Substitutions in a Minibinder Against Jerboa Interleukin-1

The target is an interleukin-1, a member of a family of cytokines that regulate inflammation, from the jerboa Jaculus jaculus. The site in question is built mostly from strands and loops, and it mixes hydrophobic patches with charged and polar groups. Our binder is a 73-residue miniprotein. Every structure and binding outcome here is a computer prediction, not a measurement.

Target sequence: MCSLPMARYYIIKDADQKSLYIRDGHLLVGDPDSDNCSAEKICVLPNRGLDRTKVPIFLGIQGGSRCLACVKTREGPSLQLEDVNIEDLYKGGEQATRFTFFQSSLGSAFRLEAAAFPGWFLCGPSEPQQPVQLTKDSEPLAHTEFYFEQSR

Starting binder sequence: GLLAAKRMVQALNMKQYWIEDLVEAAEEDGKSEGTVNALKARRAMIIYLRREWKPLRAYLKALNGEEDNEDDD

In silico complex, binder last:
């Protein structure tokens, strides 16, 4: 008899203490207070269909009702938000790659590599209050380094 | 400083969560004794580092006039 893992919630910040947050349906990196917003509690759930040593995870917003997805566009790998319940990804398994990130540590920070696009990482742009993105090279490293603060 | 100590404790909390999962999975999958022991050694190091960083964080909070709140963990 096994139970499903409970999702954990984190406030995710960059090296400069800018937070991930939602404004008008977009996932931004910046100071939420400047937009009369609060930091988004990011829902984290493991992808148990993949090698656990790579720490494969799904990332959800708005209580896990939408998930971060890595998709190919004409301009290359891109981050999108899809209306998928994070718990359905856990149960479904097979089509999970575009929703999967590999969490790796770097000191006290973590990087999030897109499973669908090896060598591409979640990043914040240099300008504040802009969408979170994917980038191939992590220069400077501060843009691909994130800090997870457990929220519940 | 205080920010660095807070970040390290949070990172170690997450690392401990994942290493416990790895140990459990390796035991369930019947991995070799060497593989399991290597994972357990990593777990022991994470636990040790967390034990070293938590008092440092508490000390730095006191220096900065912050209360030591267990919810930070």
């Amino acid at each position: 008899m096994c139970s499903l893992p409970m999702a954990r919630y984190y406030i995710i910040k960059d090296a400069d203490q800018k937070s991930l947050y939602i404004r008008d349906g977009h996932l931004l990196v910046g100071d939420p207070d400047s937009d009369n917003c609060s930091a988004e509690k990011i829902c984290v759930l493991p992808n148990r269909g993949l090698d656990r040593t790579k720490v494969p995870i799904f990332l959800g917003i708005q209580g896990g009702s939408r998930c971060l997805a890595c998709v190919k566009t004409r301009e290359g790998p891109s981050l999108q938000l899809e209306d998928v319940n994070i718990e359905d990804l856990y149960k479904g398994g097979e089509q999970a790659t575009r929703f999967t990130f590999f969490q790796s540590s770097l000191g006290s920070a973590f990087r999030l590599e897109a499973a669908a696009f090896p060598g591409w990482f979640l990043c914040g742009p240099s300008e504040p209050q802009q969408p979170v993105q994917l980038t191939k090279d992590s220069e400077p490293l501060a843009h691909t380094e994130f800090y997870f603060e457990q929220s519940r | 400083g205080l920010l660095a100590a807070k970040r390290m404790v949070q990172a170690l909390n997450m690392k401990q969560y994942w290493i416990e999962d790895l140990v459990e999975a390796a035991e369930e999958d019947g991995k070799s004794e060497g593989t399991v022991n290597a994972l357990k050694a990593r777990r022991a190091m994470i636990i040790y580092l967390r034990r070293e960083w938590k008092p440092l964080r508490a000390y730095l909070k006191a220096l900065n006039g912050e209360e030591d709140n267990e919810d930070d963990d």

The binder lays its first helix across the site. Near the start of that helix, Arg7 meets target Ala15 and Tyr147. In the middle, Met14 and Trp18 cover a largely hydrophobic stretch that includes target Tyr10, Val55, Ile57, Phe110 and Phe148. Farther along, Asp21 faces target Arg48 and Arg52. Each round makes one or more substitutions in the incumbent, the best binder so far, and compares the variant with it.

Round 1. In our computational screen, Arg7 to Trp is predicted to weaken binding. The binder's arginine, in the first helix, hydrogen-bonds to the backbone of target Ala15 and lies against Ala15 and Tyr147. Tryptophan keeps Tyr147, spreads onto target Lys13, Gln17 and Glu149, and hydrogen-bonds to Gln17, but it gives up Ala15. The broader footprint apparently does not repay the loss of the backbone bond and the positive charge. Arg7 stays.

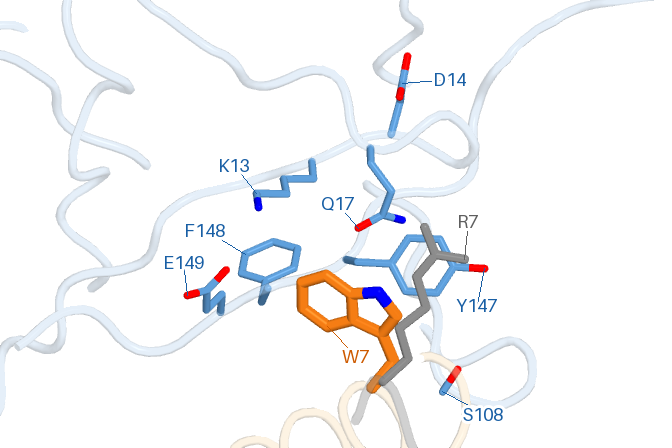
Arg7 to Trp near target Lys13, Gln17, Tyr147 and Glu149, with the old side chain gray, the new one orange and target residues blue. Here and below, any dashes link polar atoms that lie close in one sampled model; only those that persist from model to model count as bonds in the text.

Round 2. I'd call Leu22 to Phe neutral for predicted binding. Leucine, late in the first helix, rests against target Arg52 and Thr53, and the larger ring keeps both while also reaching target Val55. Elsewhere, binder Lys15 loses its hydrogen bond to target Ser105. A small gain and a small loss may be cancelling, and the incumbent keeps its leucine.

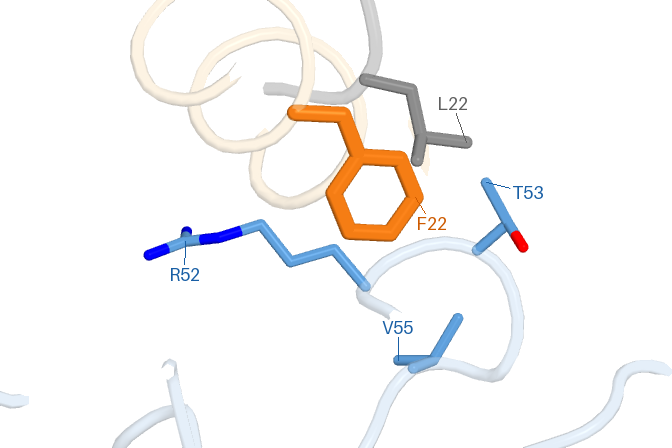
Leu22 to Phe, shown with target Arg52, Thr53 and Val55.

Round 3. The variant with Arg7 to Gln and Lys15 to Leu is predicted to be a much weaker binder than the incumbent. Glutamine is shorter than arginine and holds on to target Tyr147 alone. Leucine has no side-chain donor to replace the lysine's hydrogen bond to target Ser105, and it only grazes Ser105 and Phe110. Each substitution removes a polar contact, so we cannot apportion the damage. Neither is kept.

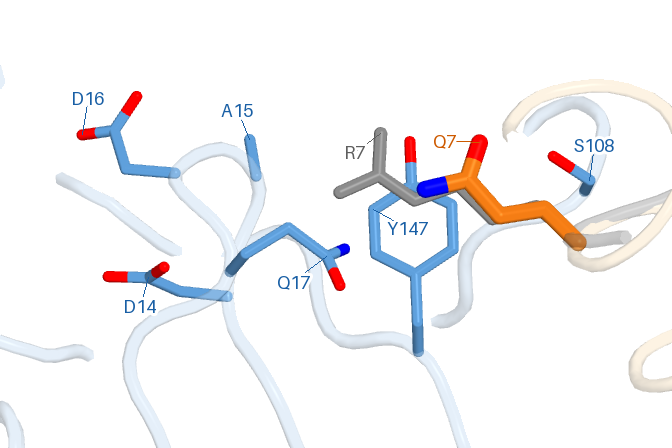
Arg7 to Gln, shown with target Ala15, Gln17, Ser108 and Tyr147.

Round 4. The predicted effect of Arg7 to Val on binding is strongly negative. Valine touches target Ser108 and Tyr147, but its short hydrocarbon side chain cannot bond to the Ala15 backbone. Binder Gln10, about a turn along the helix, also loses its hydrogen bond to the backbone of target Gln150. This suggests that a change at position 7 can loosen its neighbours too. The valine is dropped.

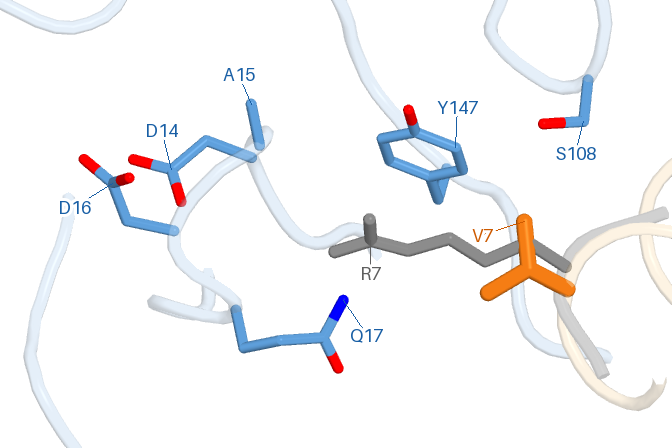
Arg7 to Val beside target Ala15, Ser108 and Tyr147.

Round 5. Looking at Ala11 to Gln together with Asp21 to Glu, the predicted binding verdict is very unfavorable. At position 11, glutamine keeps the alanine's contacts with target Ser108 and Phe110 and adds hydrogen bonds to the backbone of target Gly107, Ser108 and Ala109. At position 21, aspartate forms salt bridges with target Arg48 and Arg52, whereas glutamate, with the same charge and an extra methylene, merely brushes those residues and target Met6. The lost bridges are a plausible cause, but glutamine might also strain the fit in a space that held only a methyl group. Both substitutions are discarded.

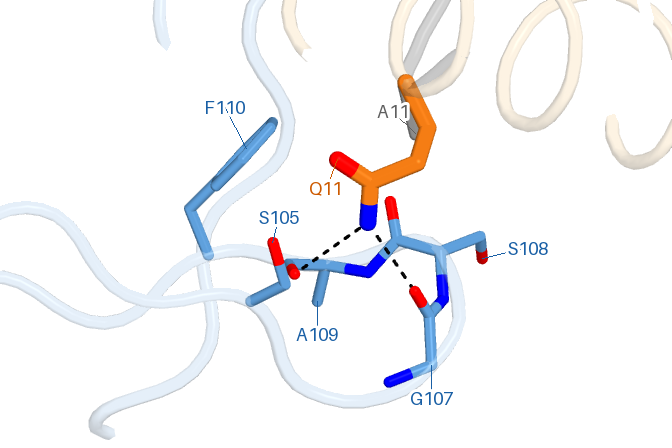
Ala11 to Gln, shown with target Gly107, Ser108, Ala109 and Phe110.

Round 6. If Arg7 to Met goes ahead, the incumbent is expected to remain the better binder by a wide margin. The variant cannot be placed reliably on the target, so there are no new contacts to interpret. Methionine is long and flexible like arginine, but it lacks the charged group that can donate a hydrogen bond to target Ala15. Length alone seems insufficient, and the arginine remains.

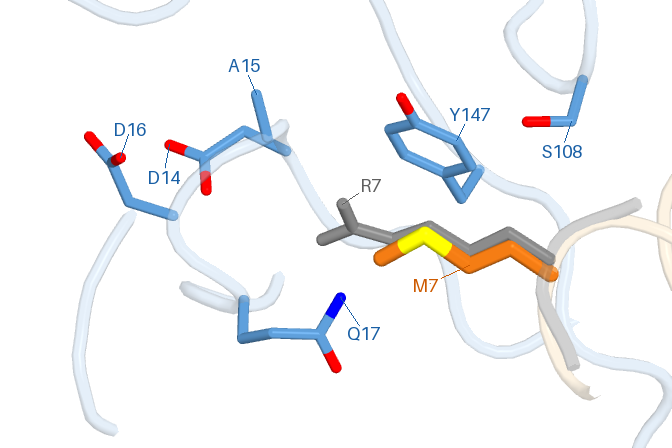
Arg7 to Met, drawn with target Ala15, Gln17 and Tyr147.

Round 7. In our computational screen, Arg7 to Ile is predicted to weaken binding sharply. Isoleucine retains only the contact with target Tyr147. As with valine, the bond to target Ala15 disappears, and so does the bond from binder Gln10 to the backbone of target Gln150. Both residues are nonpolar and branched close to the backbone, which probably makes them poor stand-ins for a long polar side chain. The incumbent is unchanged.

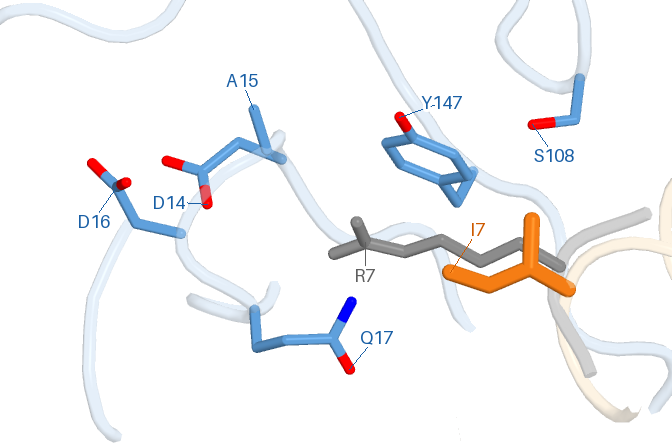
Arg7 to Ile beside target Ala15, Ser108 and Tyr147.

Round 8. I'd call Ala11 to Met neutral for binding, as modelled. Alanine sits against target Ser108 and Phe110, and methionine meets the same partners without finding others. The position evidently has room for a larger, flexible side chain, although the added bulk brings no apparent benefit. Ala11 stays.

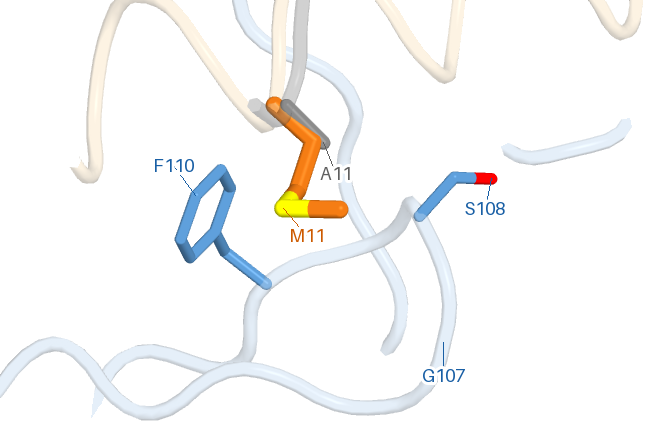
Ala11 to Met, shown with target Gly107, Ser108 and Phe110.

Round 9. The Tyr17 to Trp variant is predicted to bind about as well as the incumbent. Tyrosine, in the middle of the first helix, leans on target Arg8, and the larger indole extends to target Tyr10, Val44 and Pro46 as well. The contacts do not explain why this extra coverage earns nothing. Tyr17 is retained.

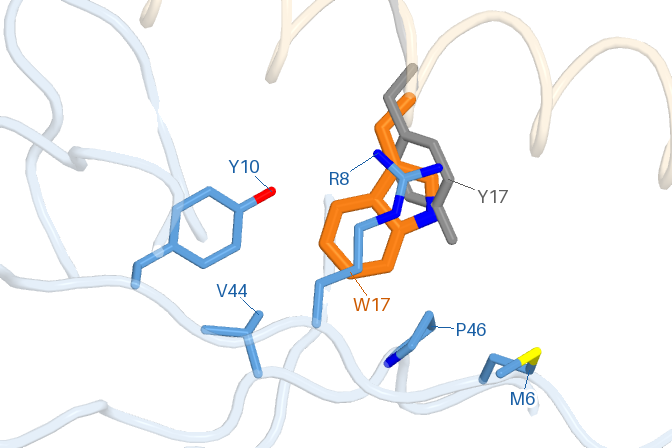
Tyr17 to Trp among target Arg8, Tyr10, Val44 and Pro46.

Round 10. The predicted effect of Met14 to Phe with Trp18 to Tyr is positive. Phenylalanine keeps the methionine's contacts with target Tyr10, Gln103, Phe110 and Phe148 and adds Val55 and Ile57. One turn along, tyrosine stays against target Pro46 and Val55, gives up Ile57, and trades the tryptophan's hydrogen bond to target Gln103 for one to the backbone of target Arg52. Nearby, binder Tyr17 gains hydrogen bonds to the backbone of target Met6 and Val44, and binder Asp21 now touches target Pro46.

A reasonable reading is that the larger residue at 14 fills the hydrophobic patch while the smaller one at 18 makes room for it. Neither substitution is tested alone, so the credit belongs to the pair. This variant becomes the incumbent.

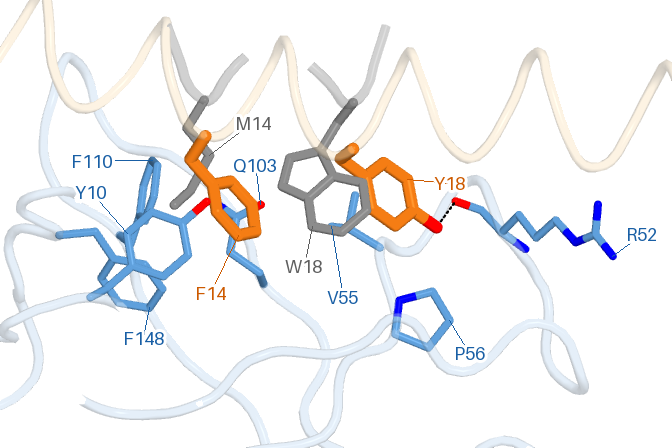
Met14 to Phe and Trp18 to Tyr, shown with target Tyr10, Arg52, Val55, Gln103, Phe110 and Phe148.

Round 11. Looking at Phe14 to Asp together with Tyr18 to Phe, the computed binding verdict is strongly unfavorable. No dependable bound arrangement emerges, so we can reason only from what is removed. Aspartate puts a small charged group where a ring lay among target Val55, Ile57, Phe110 and Phe148, and burying a charge there should be costly. Phenylalanine at 18 lacks the hydroxyl available for bonding to the backbone of target Arg52. The aspartate is the likelier culprit, though this round cannot separate the two. Phe14 and Tyr18 remain.

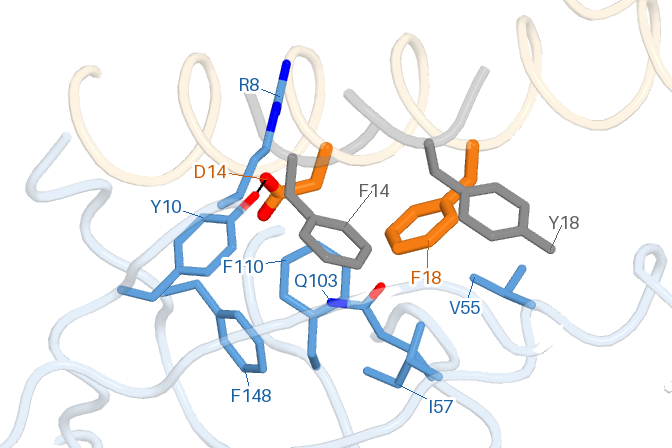
Phe14 to Asp and Tyr18 to Phe, drawn with target Tyr10, Val55, Ile57, Phe110 and Phe148.

Round 12. If Asp21 to Trp goes ahead, the incumbent is predicted to be outperformed as a binder. In the incumbent, aspartate touches target Pro46 and forms a salt bridge with target Arg48. Tryptophan lies against target Pro5, Pro46, Arg48, Arg52 and Tyr90, and hydrogen-bonds to Tyr90. Binder Glu28 gains a hydrogen bond to target Ser3, while binder Glu24 and Glu28 lose their salt bridges to target Arg48 and binder Ala25 loses touch with it.

An arginine-rich surface, then, need not be met with an acid. An indole can stack against prolines and the flat faces of arginines, and that packing seems to outweigh the lost ion pairs. Since glutamate barely engaged this spot in round 5, fit may matter more here than charge. Trp21 joins the incumbent.

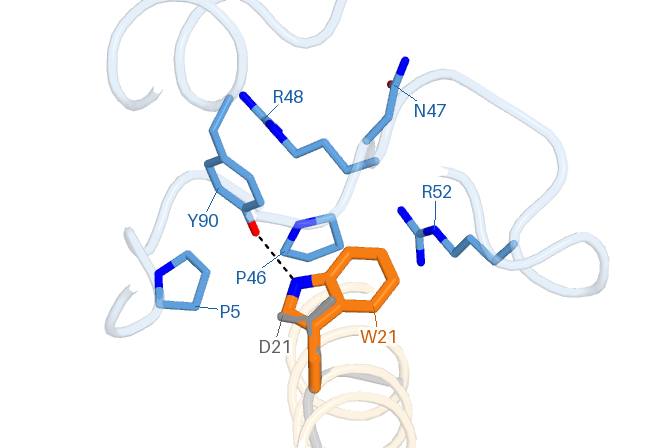
Asp21 to Trp among target Pro5, Pro46, Arg48, Arg52 and Tyr90.

Round 13. In our computational screen, Arg7 to Lys with Asp29 to Ala is predicted to weaken binding. Lysine preserves the positive charge and the contact with target Tyr147, but not the bond to target Ala15. Alanine, at the far end of the helix, gives up the aspartate's salt bridge to target Arg52. Binder Gln10 and Lys15 lose their hydrogen bonds to the target, and Trp21 slips off target Pro5, although binder Asn13 gains bonds to target Tyr10 and Gln150. Charge alone does not reproduce the arginine's contacts, but either substitution could account for the decline. Neither is carried forward.

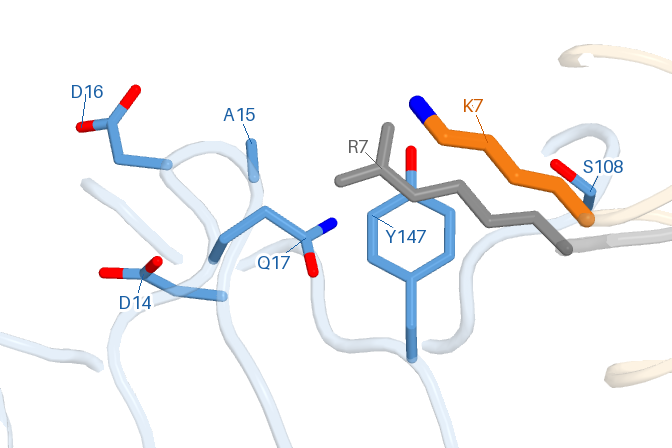
Arg7 to Lys beside target Ala15, Gln17 and Tyr147.

Round 14. I'd call Asn13 to Glu with Ala25 to Glu neutral for predicted binding. Both original residues sit on the first helix and make only glancing contact with the target. Glu13 forms a salt bridge with target Arg8 and hydrogen bonds to target Tyr10 and Gln150, while Glu25 pairs with target Arg52 and hydrogen-bonds to target Tyr90. Such bonds may only just repay the cost of taking charged groups away from water. The incumbent stands.

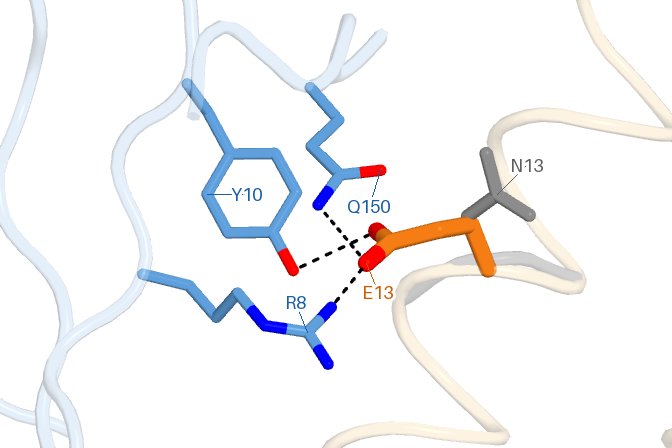
Asn13 to Glu, shown with target Arg8, Tyr10 and Gln150.

Round 15. The variant with Asn13 to Glu and Trp53 to Tyr is predicted to be on a par with the incumbent in binding. Glu13 again engages target Arg8, Tyr10 and Gln150, and binder Lys6 picks up a salt bridge with target Glu149. Position 53 is in the binder's second helix, where neither aromatic residue makes lasting contact with the target. With a different partner substitution, Glu13 still brings no evident gain, and the pair is set aside.

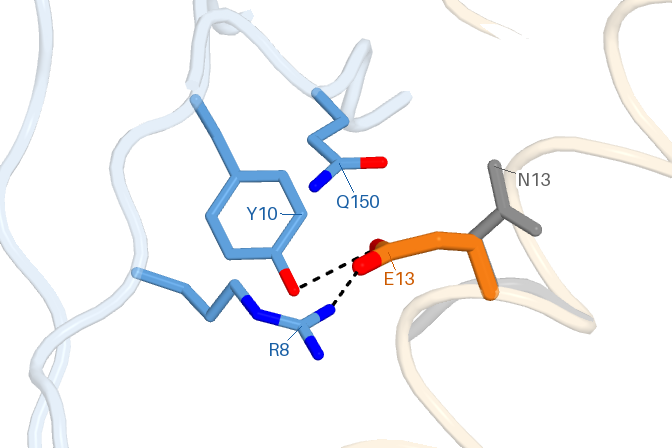
Asn13 to Glu beside target Arg8, Tyr10 and Gln150.

Round 16. The predicted effect of Lys6 to Thr with Asn69 to Glu is neutral. Position 6 lies early in the first helix and position 69 in the binder's C-terminal tail. Neither engages the target consistently before or after substitution, which fits the lack of change. The incumbent keeps both original residues.

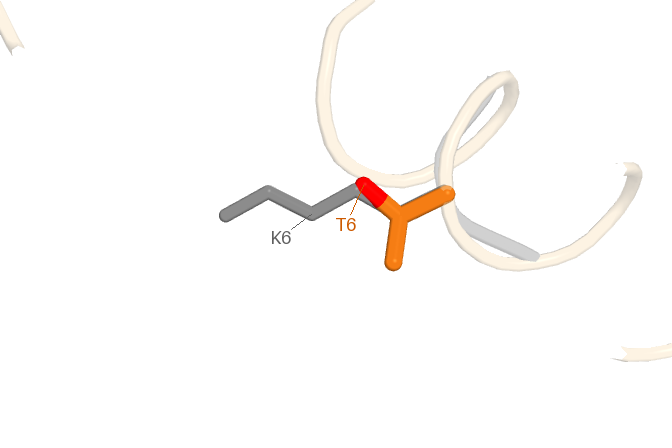
Lys6 to Thr, with no target residue near enough to be drawn.

Round 17. Looking at Arg7 to His together with Phe14 to Lys, the predicted binding verdict is heavily unfavorable. Histidine stays against target Tyr147 and hydrogen-bonds to target Gln17 instead of Ala15. Lysine still touches target Tyr10, Phe110 and Phe148 and bonds to target Gln103, but it abandons Val55 and Ile57 and brings a charge into a hydrophobic patch. Farther along, binder Tyr17 loses its bond to target Val44, Tyr18 leaves target Pro46, and Trp21 loses its bond to target Tyr90. The helix appears less well seated, and both substitutions may contribute. Neither is kept.

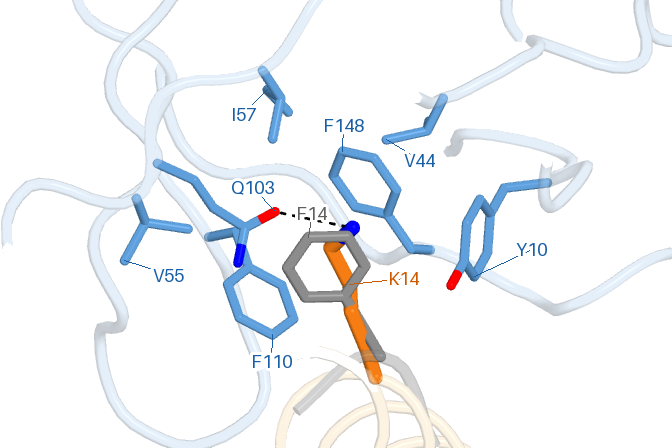
Phe14 to Lys among target Tyr10, Val55, Ile57, Gln103, Phe110 and Phe148.

The best design overall is the incumbent from round 12, carrying Met14 to Phe, Trp18 to Tyr and Asp21 to Trp. It is predicted to bind far better than the starting design, and its interface is modelled with confidence.

Final binder sequence: GLLAAKRMVQALNFKQYYIEWLVEAAEEDGKSEGTVNALKARRAMIIYLRREWKPLRAYLKALNGEEDNEDDD

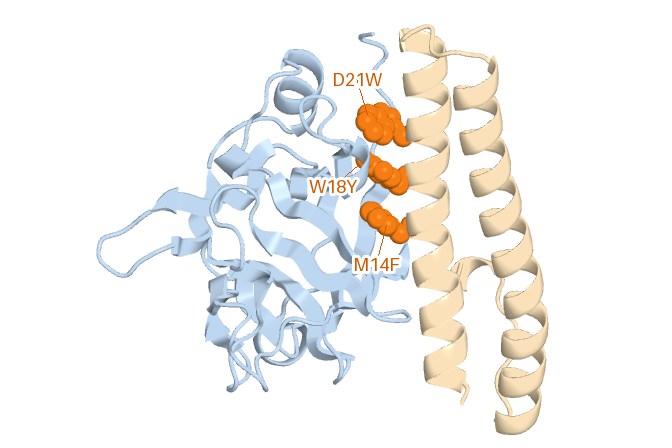
The final complex, with the target pale blue, the binder pale orange and the side chains that differ from the start as orange spheres.

What does this target want from a binder? The predictions favor a helix with an aromatic face, anchored near one end by Arg7. That arginine bonds to the backbone of target Ala15, and every variant replacing it, alone or with another substitution, fares worse. The aromatic face combines Phe14 in the hydrophobic patch around target Phe110 and Phe148, Tyr18 reaching the backbone of target Arg52, and Trp21 among the target's prolines and arginines. Tyr17 supports these with backbone hydrogen bonds. Binder Gln10, Lys15 and Asp29 supply further polar contacts, though their individual worth is untested.

The predictions argue against replacing Arg7, especially with an aliphatic residue, and against a charge at position 14, although both charged variants there carry a second substitution. They show no clear reward for larger side chains at 11, 17 or 22, or for added salt bridges from 13 and 25. What they favor is keeping the arginine anchor and fitting aromatic rings closely to the target's surface.